Notebook: a helical minibinder against a putative gamma-glutamylcyclotransferase

The target is a putative gamma-glutamylcyclotransferase from Desulfobulbales, shown here as a sequence that may be one domain of the whole protein: MTHIFTYGSLMFEKVFNEVVHGDYQSCPGKVSGFVRRSILHEHYPAMLPGPVNSTIEGVLYLDIDLEDLTRLDEFEGSIYDRRGVRVMTENNIYASDAYVLRESYRNLASDQDWDPQKFEEHTIDQFLGTYFGFDR
The binder is an 89-residue minibinder, and it starts as: SEVSAERLRERAEEFARRHRAAVDEYARRGVDERQMRQDILIAMLELQQMKEANPELGAELAAEGKDQFIRDQRERGVDSSDAEEILNN

The predicted pose of the binder on its target:
Amino acid sequence: MTHIFTYGSLMFEKVFNEVVHGDYQSCPGKVSGFVRRSILHEHYPAMLPGPVNSTIEGVLYLDIDLEDLTRLDEFEGSIYDRRGVRVMTENNIYASDAYVLRESYRNLASDQDWDPQKFEEHTIDQFLGTYFGFDR
Amino acid sequence: SEVSAERLRERAEEFARRHRAAVDEYARRGVDERQMRQDILIAMLELQQMKEANPELGAELAAEGKDQFIRDQRERGVDSSDAEEILNN
Repeated sequence: MTHIFTYGSLMFEKVFNEVVHGDYQSCPGKVSGFVRRSILHEHYPAMLPGPVNSTIEGVLYLDIDLEDLTRLDEFEGSIYDRRGVRVMTENNIYASDAYVLRESYRNLASDQDWDPQKFEEHTIDQFLGTYFGFDR
Repeated sequence: SEVSAERLRERAEEFARRHRAAVDEYARRGVDERQMRQDILIAMLELQQMKEANPELGAELAAEGKDQFIRDQRERGVDSSDAEEILNN
């Protein structure tokens, strides 16, 4: 059982539920010391170390089981490491895992901040078709 | 410091072997689109690193590696249009 902090496409229930099979509680959460950048040529972001005062707002999913954790690891792919982070929520600070861009691949991240609202409004349906293969 | 020609050729051979193995896996198990696109991005970085490590030999090996990568995808029936678009930038 592991908590997972999401900050990109998995923040959205319609994406998360395509990957996991179980039902999980979630709440808004925030991490410090990281920035969220667009990945070159892609519509999803990377989280990578940044200034200590930089924050990312996202969604914390609680108590992910091992089978779904494996599905999330496979979905995110090999450019990330899953590592421990501290997630601030309204009521608690959680020790959680998050998918952080591997240092060796840092140059895949552009200078552009990734905008979750823009993704939800303009790209999420194309993203779902591409990566979950509903037409395939 | 500049990478020796011997070392750079070894990197190019490893690049070709690793990416061919990945393409063969896609043909056998079906395409995982997200991981395939990440493999293209990783290839982009590796080819750029070859060029930076040695401008003359590295550029030659990177061009050969790019062409082989795209050819391997095409021969396996994997759509290579994204690879060409990404790797040519």

Everything below, structures and outcomes alike, comes from computation; nothing has been tested at the bench.

The site on the target is built from two loop stretches, one around I39 to Y44 and one around G77 to I79, together with F75 and E76 at a helix end, Y105, and the helical residues N107, L108 and Y131. The binder covers it mostly with one face of its helix 2. At the start, the binder's R34 forms a salt bridge with the target's E76, hydrogen-bonds to the backbone of F75 and E76, and packs against Y44 and Y131. R37 pairs with the target's E42 and reaches the backbone of H41. Q35 and Q38 hydrogen-bond along the 76 to 79 stretch, and Q38 also bonds to Y44. Further along the helix, L41, I42 and L45 supply the greasy contacts, to H41, E42, I79, Y105, N107 and L108. E33, at the beginning of the helix, leans on Y131, and I86 in helix 4 touches H41. This starting design is the current lead.

The first mutant carries I42K, in the middle of helix 2. It is predicted to leave binding about unchanged, so the starting design remains the current lead. I42 packs on the target's I79 and Y105; K42 still does, and adds a hydrogen bond to S78. Meanwhile the binder's Q35 loses its own bonds to S78. The likely reason for the tie is that lysine's long carbon chain can replace much of isoleucine's greasy contact.

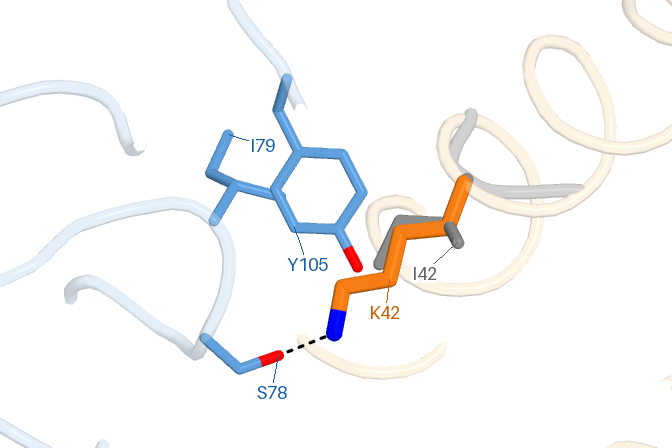
Close-up of I42K with the target's S78, I79 and Y105; the old side chain is gray, the new one orange and the target's residues blue. These views use one predicted model apiece and draw its polar contacts as dashes; the description keeps to bonds found in a majority of the models.

The next substitution is E33P, in the opening turn of helix 2. It is predicted to strengthen binding, and P33 is carried forward in the new current lead. The contacts do not explain the gain: E33 packs on the target's Y131, whereas P33 makes only light contact with T130 and Y131, and the binder's R37 loses a hydrogen bond to Y131. One possible reason lies inside the binder, since proline is well suited to the first turn of a helix.

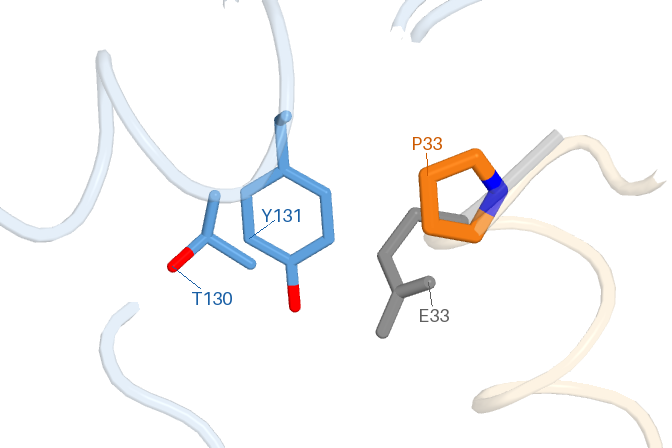
Close-up of E33P with the target's T130 and Y131.

H19Y changes a residue in helix 1. Binding is predicted to stay about the same, and the P33 design is kept. Neither H19 nor Y19 has a lasting contact with the target. Q35 loses its hydrogen bond to the backbone of S78, apparently at little cost. A position this far from the target has little direct say in binding.

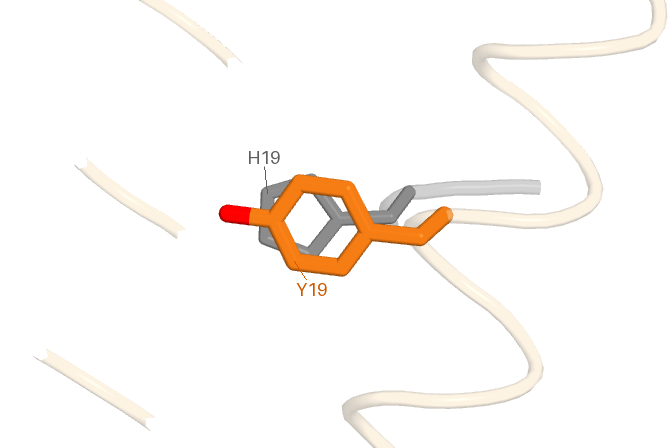
Close-up of H19Y, where no target residue is close enough to be drawn.

V78I sits in a loop of the binder, before helix 4. This mutant, too, is predicted to be level with the current lead, which stays as it is. Valine and isoleucine are both greasy and close in size, and neither reaches the target, so there is no contact through which a difference could arise.

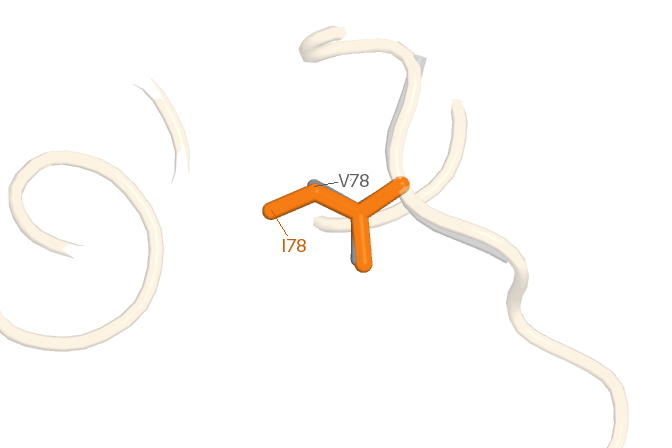
Close-up of V78I, where no target residue is close enough to be drawn.

L41Q swaps a greasy side chain for a polar one at the centre of helix 2. It is predicted to weaken binding by a large margin, and L41 is retained. L41 packs on the target's H41, E42 and L108. Q41 keeps only L108 and gains a hydrogen bond to the backbone of L40. Nearby, Q35 loses its bond to the backbone of S78, and Q38 loses those to Y44 and the backbone of I79. The probable reason is that a polar side chain is a poor replacement for leucine against a largely greasy patch.

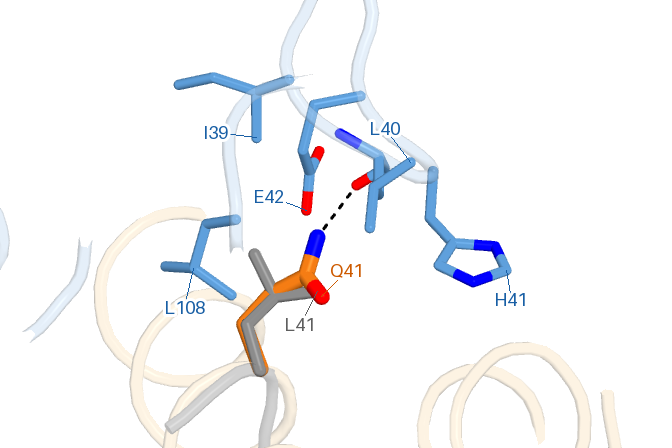
Close-up of L41Q with the target's I39, L40, H41, E42 and L108.

L45F, one turn further along the helix, keeps the greasy character but adds bulk. Binding is predicted to weaken greatly, and the mutant is set aside. L45 nestles against the target's Y105, N107 and L108, while F45 is left with N107 alone. The larger, flat ring probably does not fit the space that leucine fills.

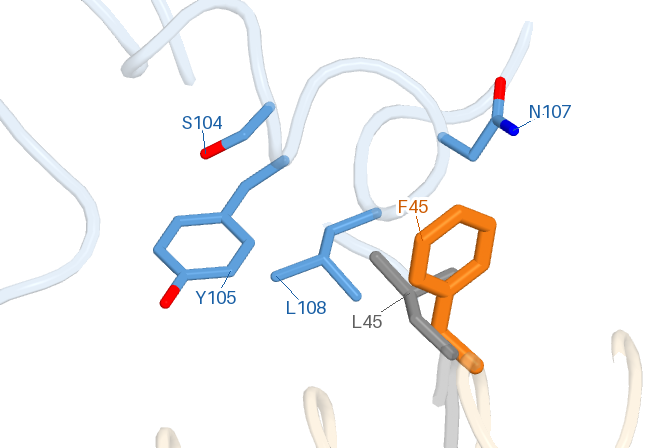
Close-up of L45F with the target's S104, Y105, N107 and L108.

R34T + R37K + I86M changes two arginines of helix 2 and one residue of helix 4 together. The combination is predicted to weaken binding severely, and the current lead does not move. In the lead, R34 holds the target's E76 and the backbone of F75 and E76, R37 holds E42 and the backbone of H41, and I86 packs on H41. The mutant is not placed reliably on the target, so its new contacts cannot be read. Losing the charge at 34 is a plausible cause, but the three substitutions are not separated here.

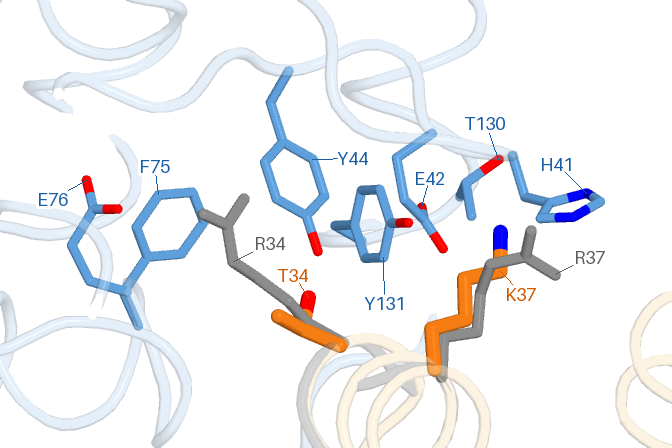
Close-up of R34T and R37K, with the mutant laid onto the earlier design's pose, beside the target's H41, E42, Y44, F75, E76, T130 and Y131.

V3A + P33Y + N89Q touches helix 1, the start of helix 2 and the tail end of the chain. Together these are predicted to strengthen binding, and all three enter the current lead. Residue 3 has no steady contact with the target in either form, and residue 89 brushes the target's H41 both before and after. Only position 33 changes visibly: P33 grazes T130 and Y131, while Y33 packs properly on both. An aromatic ring stacking on this patch may well help, though the other two substitutions could contribute.

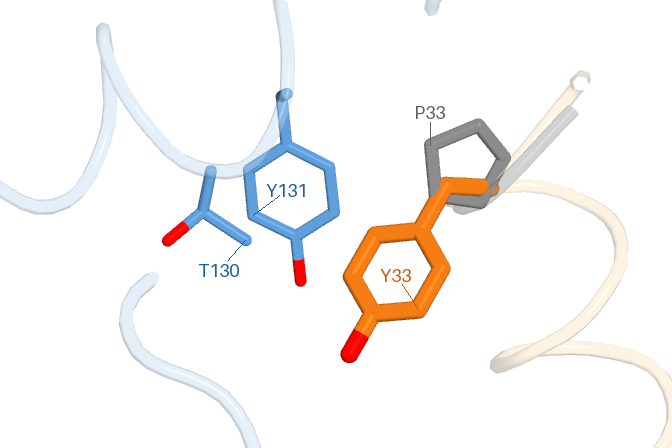
Close-up of P33Y with the target's T130 and Y131.

Q38F replaces a hydrogen-bonding residue of helix 2 with a greasy ring. It is predicted to weaken binding sharply, so Q38 stays. Q38 bonds to the target's Y44 and to the backbone of E76, S78 and I79, and packs on G77 and I79. F38 has plenty of contact, with Y44, E76, G77 and I79, but none of those bonds. The binder's R34 also loses its packing on Y44 and its bond to the backbone of E76, and Q35 loses its bond to the backbone of S78. Phenylalanine's side chain cannot hydrogen-bond in this way, which is the likely problem.

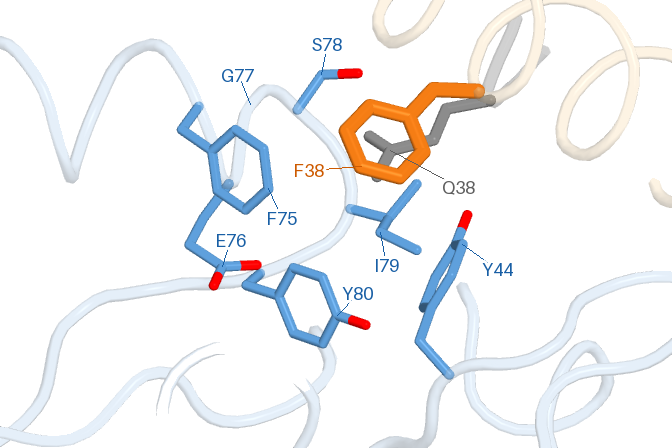
Close-up of Q38F with the target's Y44, F75, E76, G77, S78, I79 and Y80.

L41W returns to the centre of helix 2 with a large aromatic residue. Binding is predicted to be much weaker, and the lead keeps its leucine. W41 still packs on the target's H41 and L108 and picks up a hydrogen bond to E42. Its neighbours pay for it: M44 loses H41, L45 loses N107, and Q38 loses its bond to Y44. Tryptophan is probably too big for this spot.

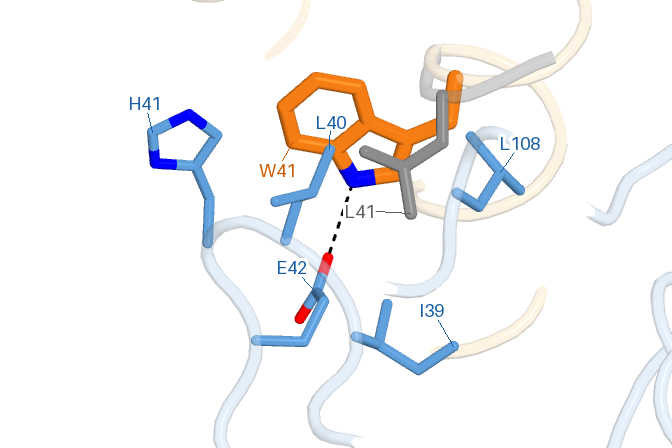
Close-up of L41W with the target's I39, L40, H41, E42 and L108.

R34F removes a positive charge but leaves a large side chain in its place. The predicted effect is a large loss of binding, and R34 remains. F34 packs on the target's Y44, F75, E76 and Y131, so the surface contact is well preserved, and R37 even gains a hydrogen bond to Y131. What disappears is the salt bridge with E76, the bonds to the backbone of F75 and E76, and Q38's bond to Y44. The likely lesson is that R34 matters for its charge and hydrogen bonds more than for its bulk.

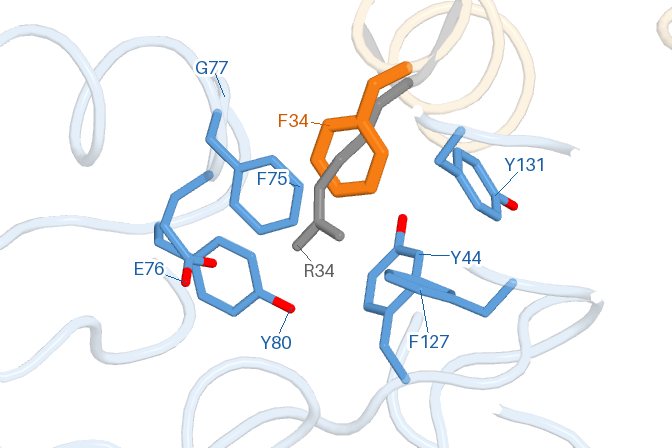
Close-up of R34F with the target's Y44, F75, E76, G77, Y80, F127 and Y131.

R37L makes a similar exchange, charge for grease, one turn along. It is predicted to weaken binding heavily, and the current lead is unchanged. R37 forms a salt bridge with the target's E42, bonds to the backbone of H41 and packs on Y131. With L37 the model no longer settles on a dependable placement, so no replacement contacts can be described. Leucine has no charge to offer E42, which fits the loss.

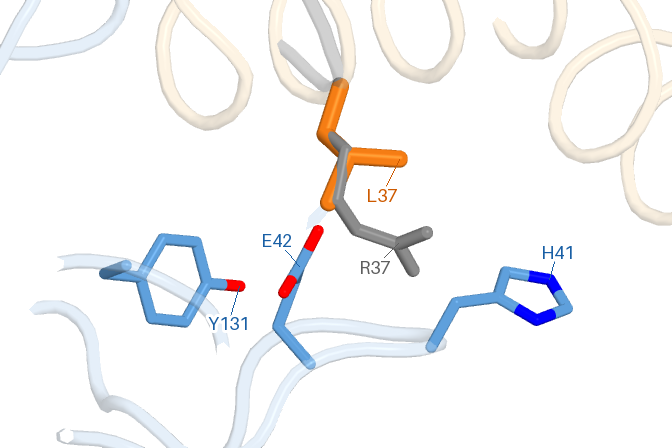
Close-up of R37L with the target's H41, E42 and Y131.

D32S lies in the loop just ahead of helix 2. It is predicted to strengthen binding, and S32 joins the current lead. Neither D32 nor S32 has a steady contact with the target. The visible change is next door, where the binder's Y33 gains a hydrogen bond to the target's R136. That new bond may account for part of the gain, but the contacts do not show how the serine brings it about.

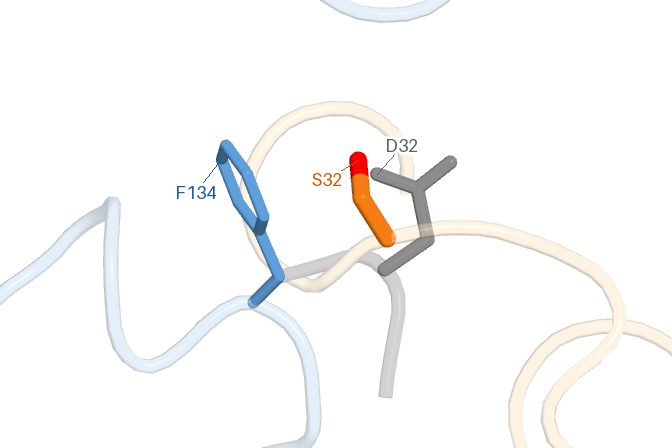
Close-up of D32S with the target's F134.

Q38F appears again, now on the lead that carries S32. Once more it is predicted to weaken binding by a wide margin, and Q38 is kept. F38 packs on the target's Y44, E76 and I79 but again makes none of glutamine's hydrogen bonds. Y33 loses its bond to R136, and R34 loses both its packing on Y44 and its bond to the backbone of E76. The improved background does not rescue the substitution, and the missing hydrogen bonds remain the likely reason.

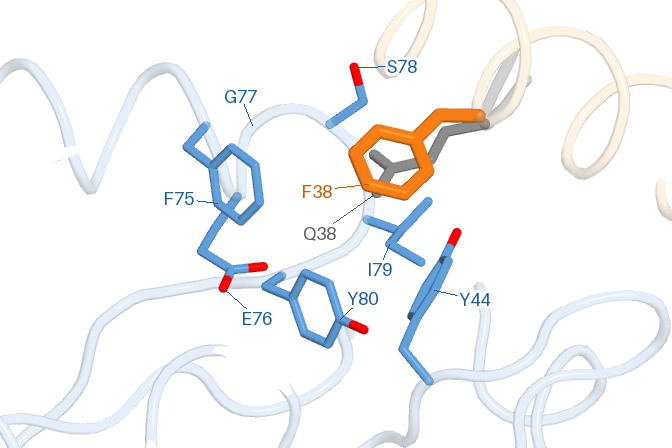
Close-up of Q38F, in the S32 background, with the target's Y44, F75, E76, G77, S78, I79 and Y80.

Q35V + R37A + Q38R alters three neighbouring positions on the binding face of helix 2. The mutant is predicted to bind far more weakly, and none of the three is adopted. Q35 bonds to the target's S78, R37 to E42 and the backbone of H41, and Q38 to Y44 and the backbone of 76, 78 and 79. The new complex has no trustworthy arrangement, so its contacts are left unread. Losing R37's charge probably hurts, but the shares of the other two cannot be told apart.

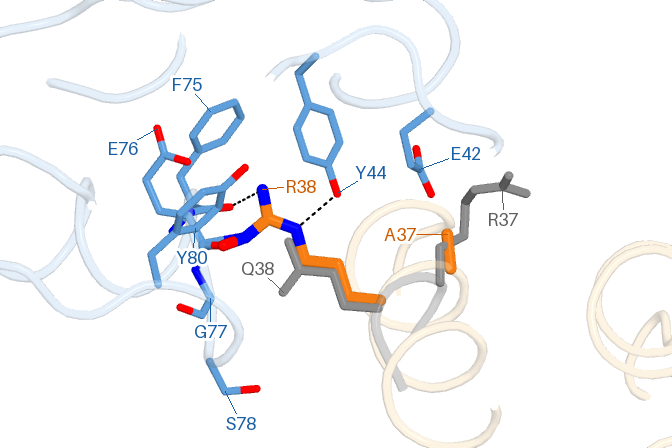
Close-up of Q38R and R37A with the target's E42, Y44, F75, E76, G77, S78 and Y80.

D39Y sits beside Q38, toward the edge of the helix's binding face. Binding is predicted to hold about level, and the current lead stands. D39 only skims the target's S78, and Y39 does the same. The larger aromatic side chain finds nothing new to hold, which fits the flat outcome.

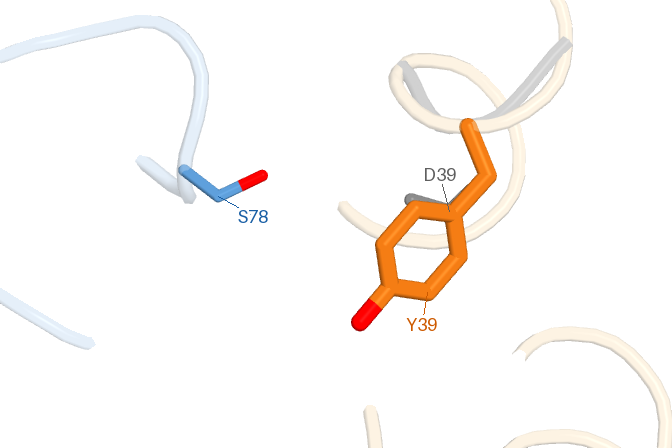
Close-up of D39Y with the target's S78.

L41W is tried again in the S32 background. It is predicted to weaken binding strongly, as before, and L41 stays in place. W41 packs on the target's H41 and L108 and hydrogen-bonds to E42, yet M44 and I86 both lose H41, and L45 loses N107. Excess size is again the likeliest explanation, since one new bond comes with several lost neighbouring contacts.

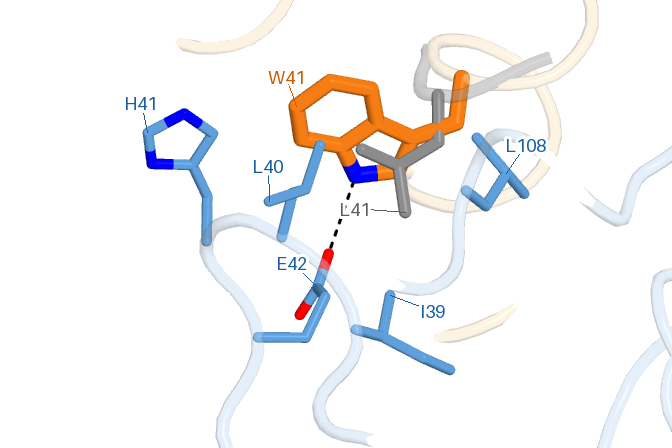
Close-up of L41W, in the S32 background, with the target's I39, L40, H41, E42 and L108.

R37E reverses the charge at a position that faces the target's E42. Binding is predicted to fall steeply, and R37 is retained. The salt bridge with E42, the bond to the backbone of H41 and the packing on Y131 belong to the arginine; with E37 the predicted pose is too uncertain to read. Two negative charges facing each other would be expected to repel.

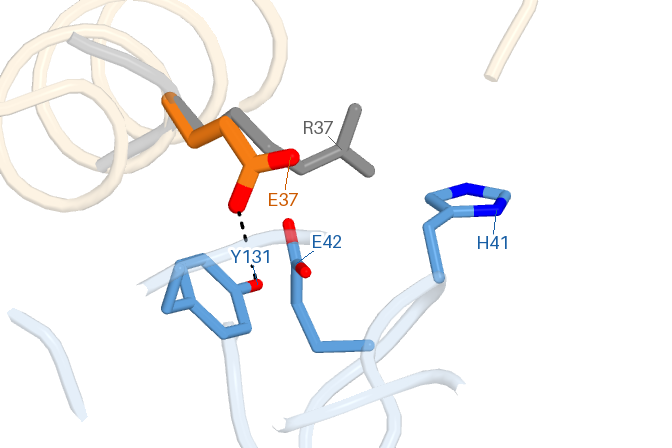
Close-up of R37E with the target's H41, E42 and Y131.

Q35R + Q38R + L45A changes two polar residues and one greasy one along helix 2. Together they are predicted to weaken binding by a large amount, and the current lead is untouched. R35 has no steady contact with the target. R38 bonds to the backbone of F75 and packs on G77, but loses the rest of glutamine's network. A45 still touches Y105 and L108, and its backbone bonds to N107. Elsewhere M44 reaches L40 and Q49 bonds to the backbone of S104, while Y33 loses R136 and R34 loses Y44. The lost glutamine bonds probably matter, though no single substitution can be blamed.

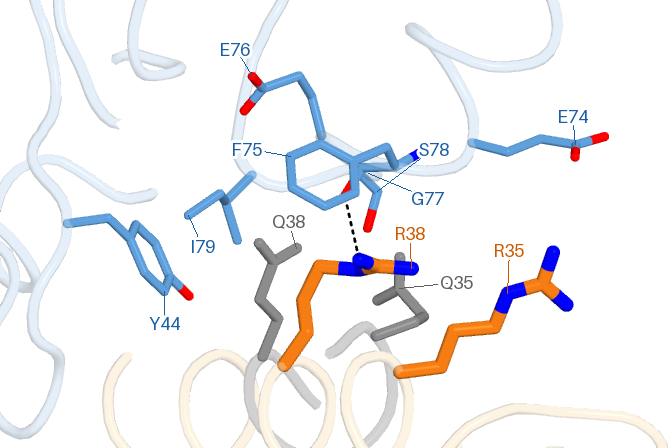
Close-up of Q38R and Q35R with the target's Y44, E74, F75, E76, G77, S78 and I79.

The lead that stands at the end is the S32 design, which differs from the start by V3A, D32S, E33Y and N89Q: SEASAERLRERAEEFARRHRAAVDEYARRGVSYRQMRQDILIAMLELQQMKEANPELGAELAAEGKDQFIRDQRERGVDSSDAEEILNQ

It is predicted to bind far better than the starting design, and its modelled interface is confident. The helix 2 network is intact, and contact now extends to the end of the target chain: Y33 packs on T130, Y131 and R136 and bonds to R136, Y26 bonds to the backbone of R136, and R29 forms a salt bridge with D135. M44 and Q89 join I86 against H41.

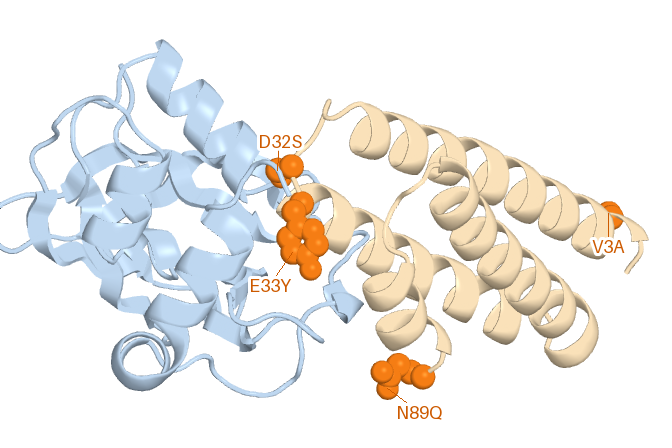
The whole final complex, target pale blue and binder pale orange, with the side chains that differ from the start as orange spheres.

What this target wants, as far as the predictions favor anything, is a helix that offers charge, hydrogen bonds and modest greasy side chains in the right order. Positions 34 and 37 favor arginine, facing the acidic E76 and E42. Phenylalanine at 34, and leucine or glutamate at 37, are each predicted to be very costly on their own; threonine at 34, and lysine or alanine at 37, were seen only in company. Position 38 favors glutamine, which serves Y44 and the exposed backbone from E76 to I79. Phenylalanine fails there twice despite good packing, and arginine fails only within combinations. Q35 looks useful against S78, but its bonds also vanish in mutants predicted to bind equally well, and it was never changed alone.

Positions 41 and 45 favor leucine: at 41 neither a polar glutamine nor a bulky tryptophan serves, and at 45 phenylalanine does not, while alanine is untested alone. Position 42 is more forgiving, accepting isoleucine or lysine. At 33, proline is favored over glutamate, and tyrosine looks better still, with the doubt that it arrived beside two other substitutions. Serine at 32 is favored over aspartate without touching the target itself. Positions 19, 39 and 78 make little predicted difference in the exchanges tried. The broad caution is to avoid trading a charge or hydrogen bond for mere contact area, and to avoid oversized rings where leucine already fits.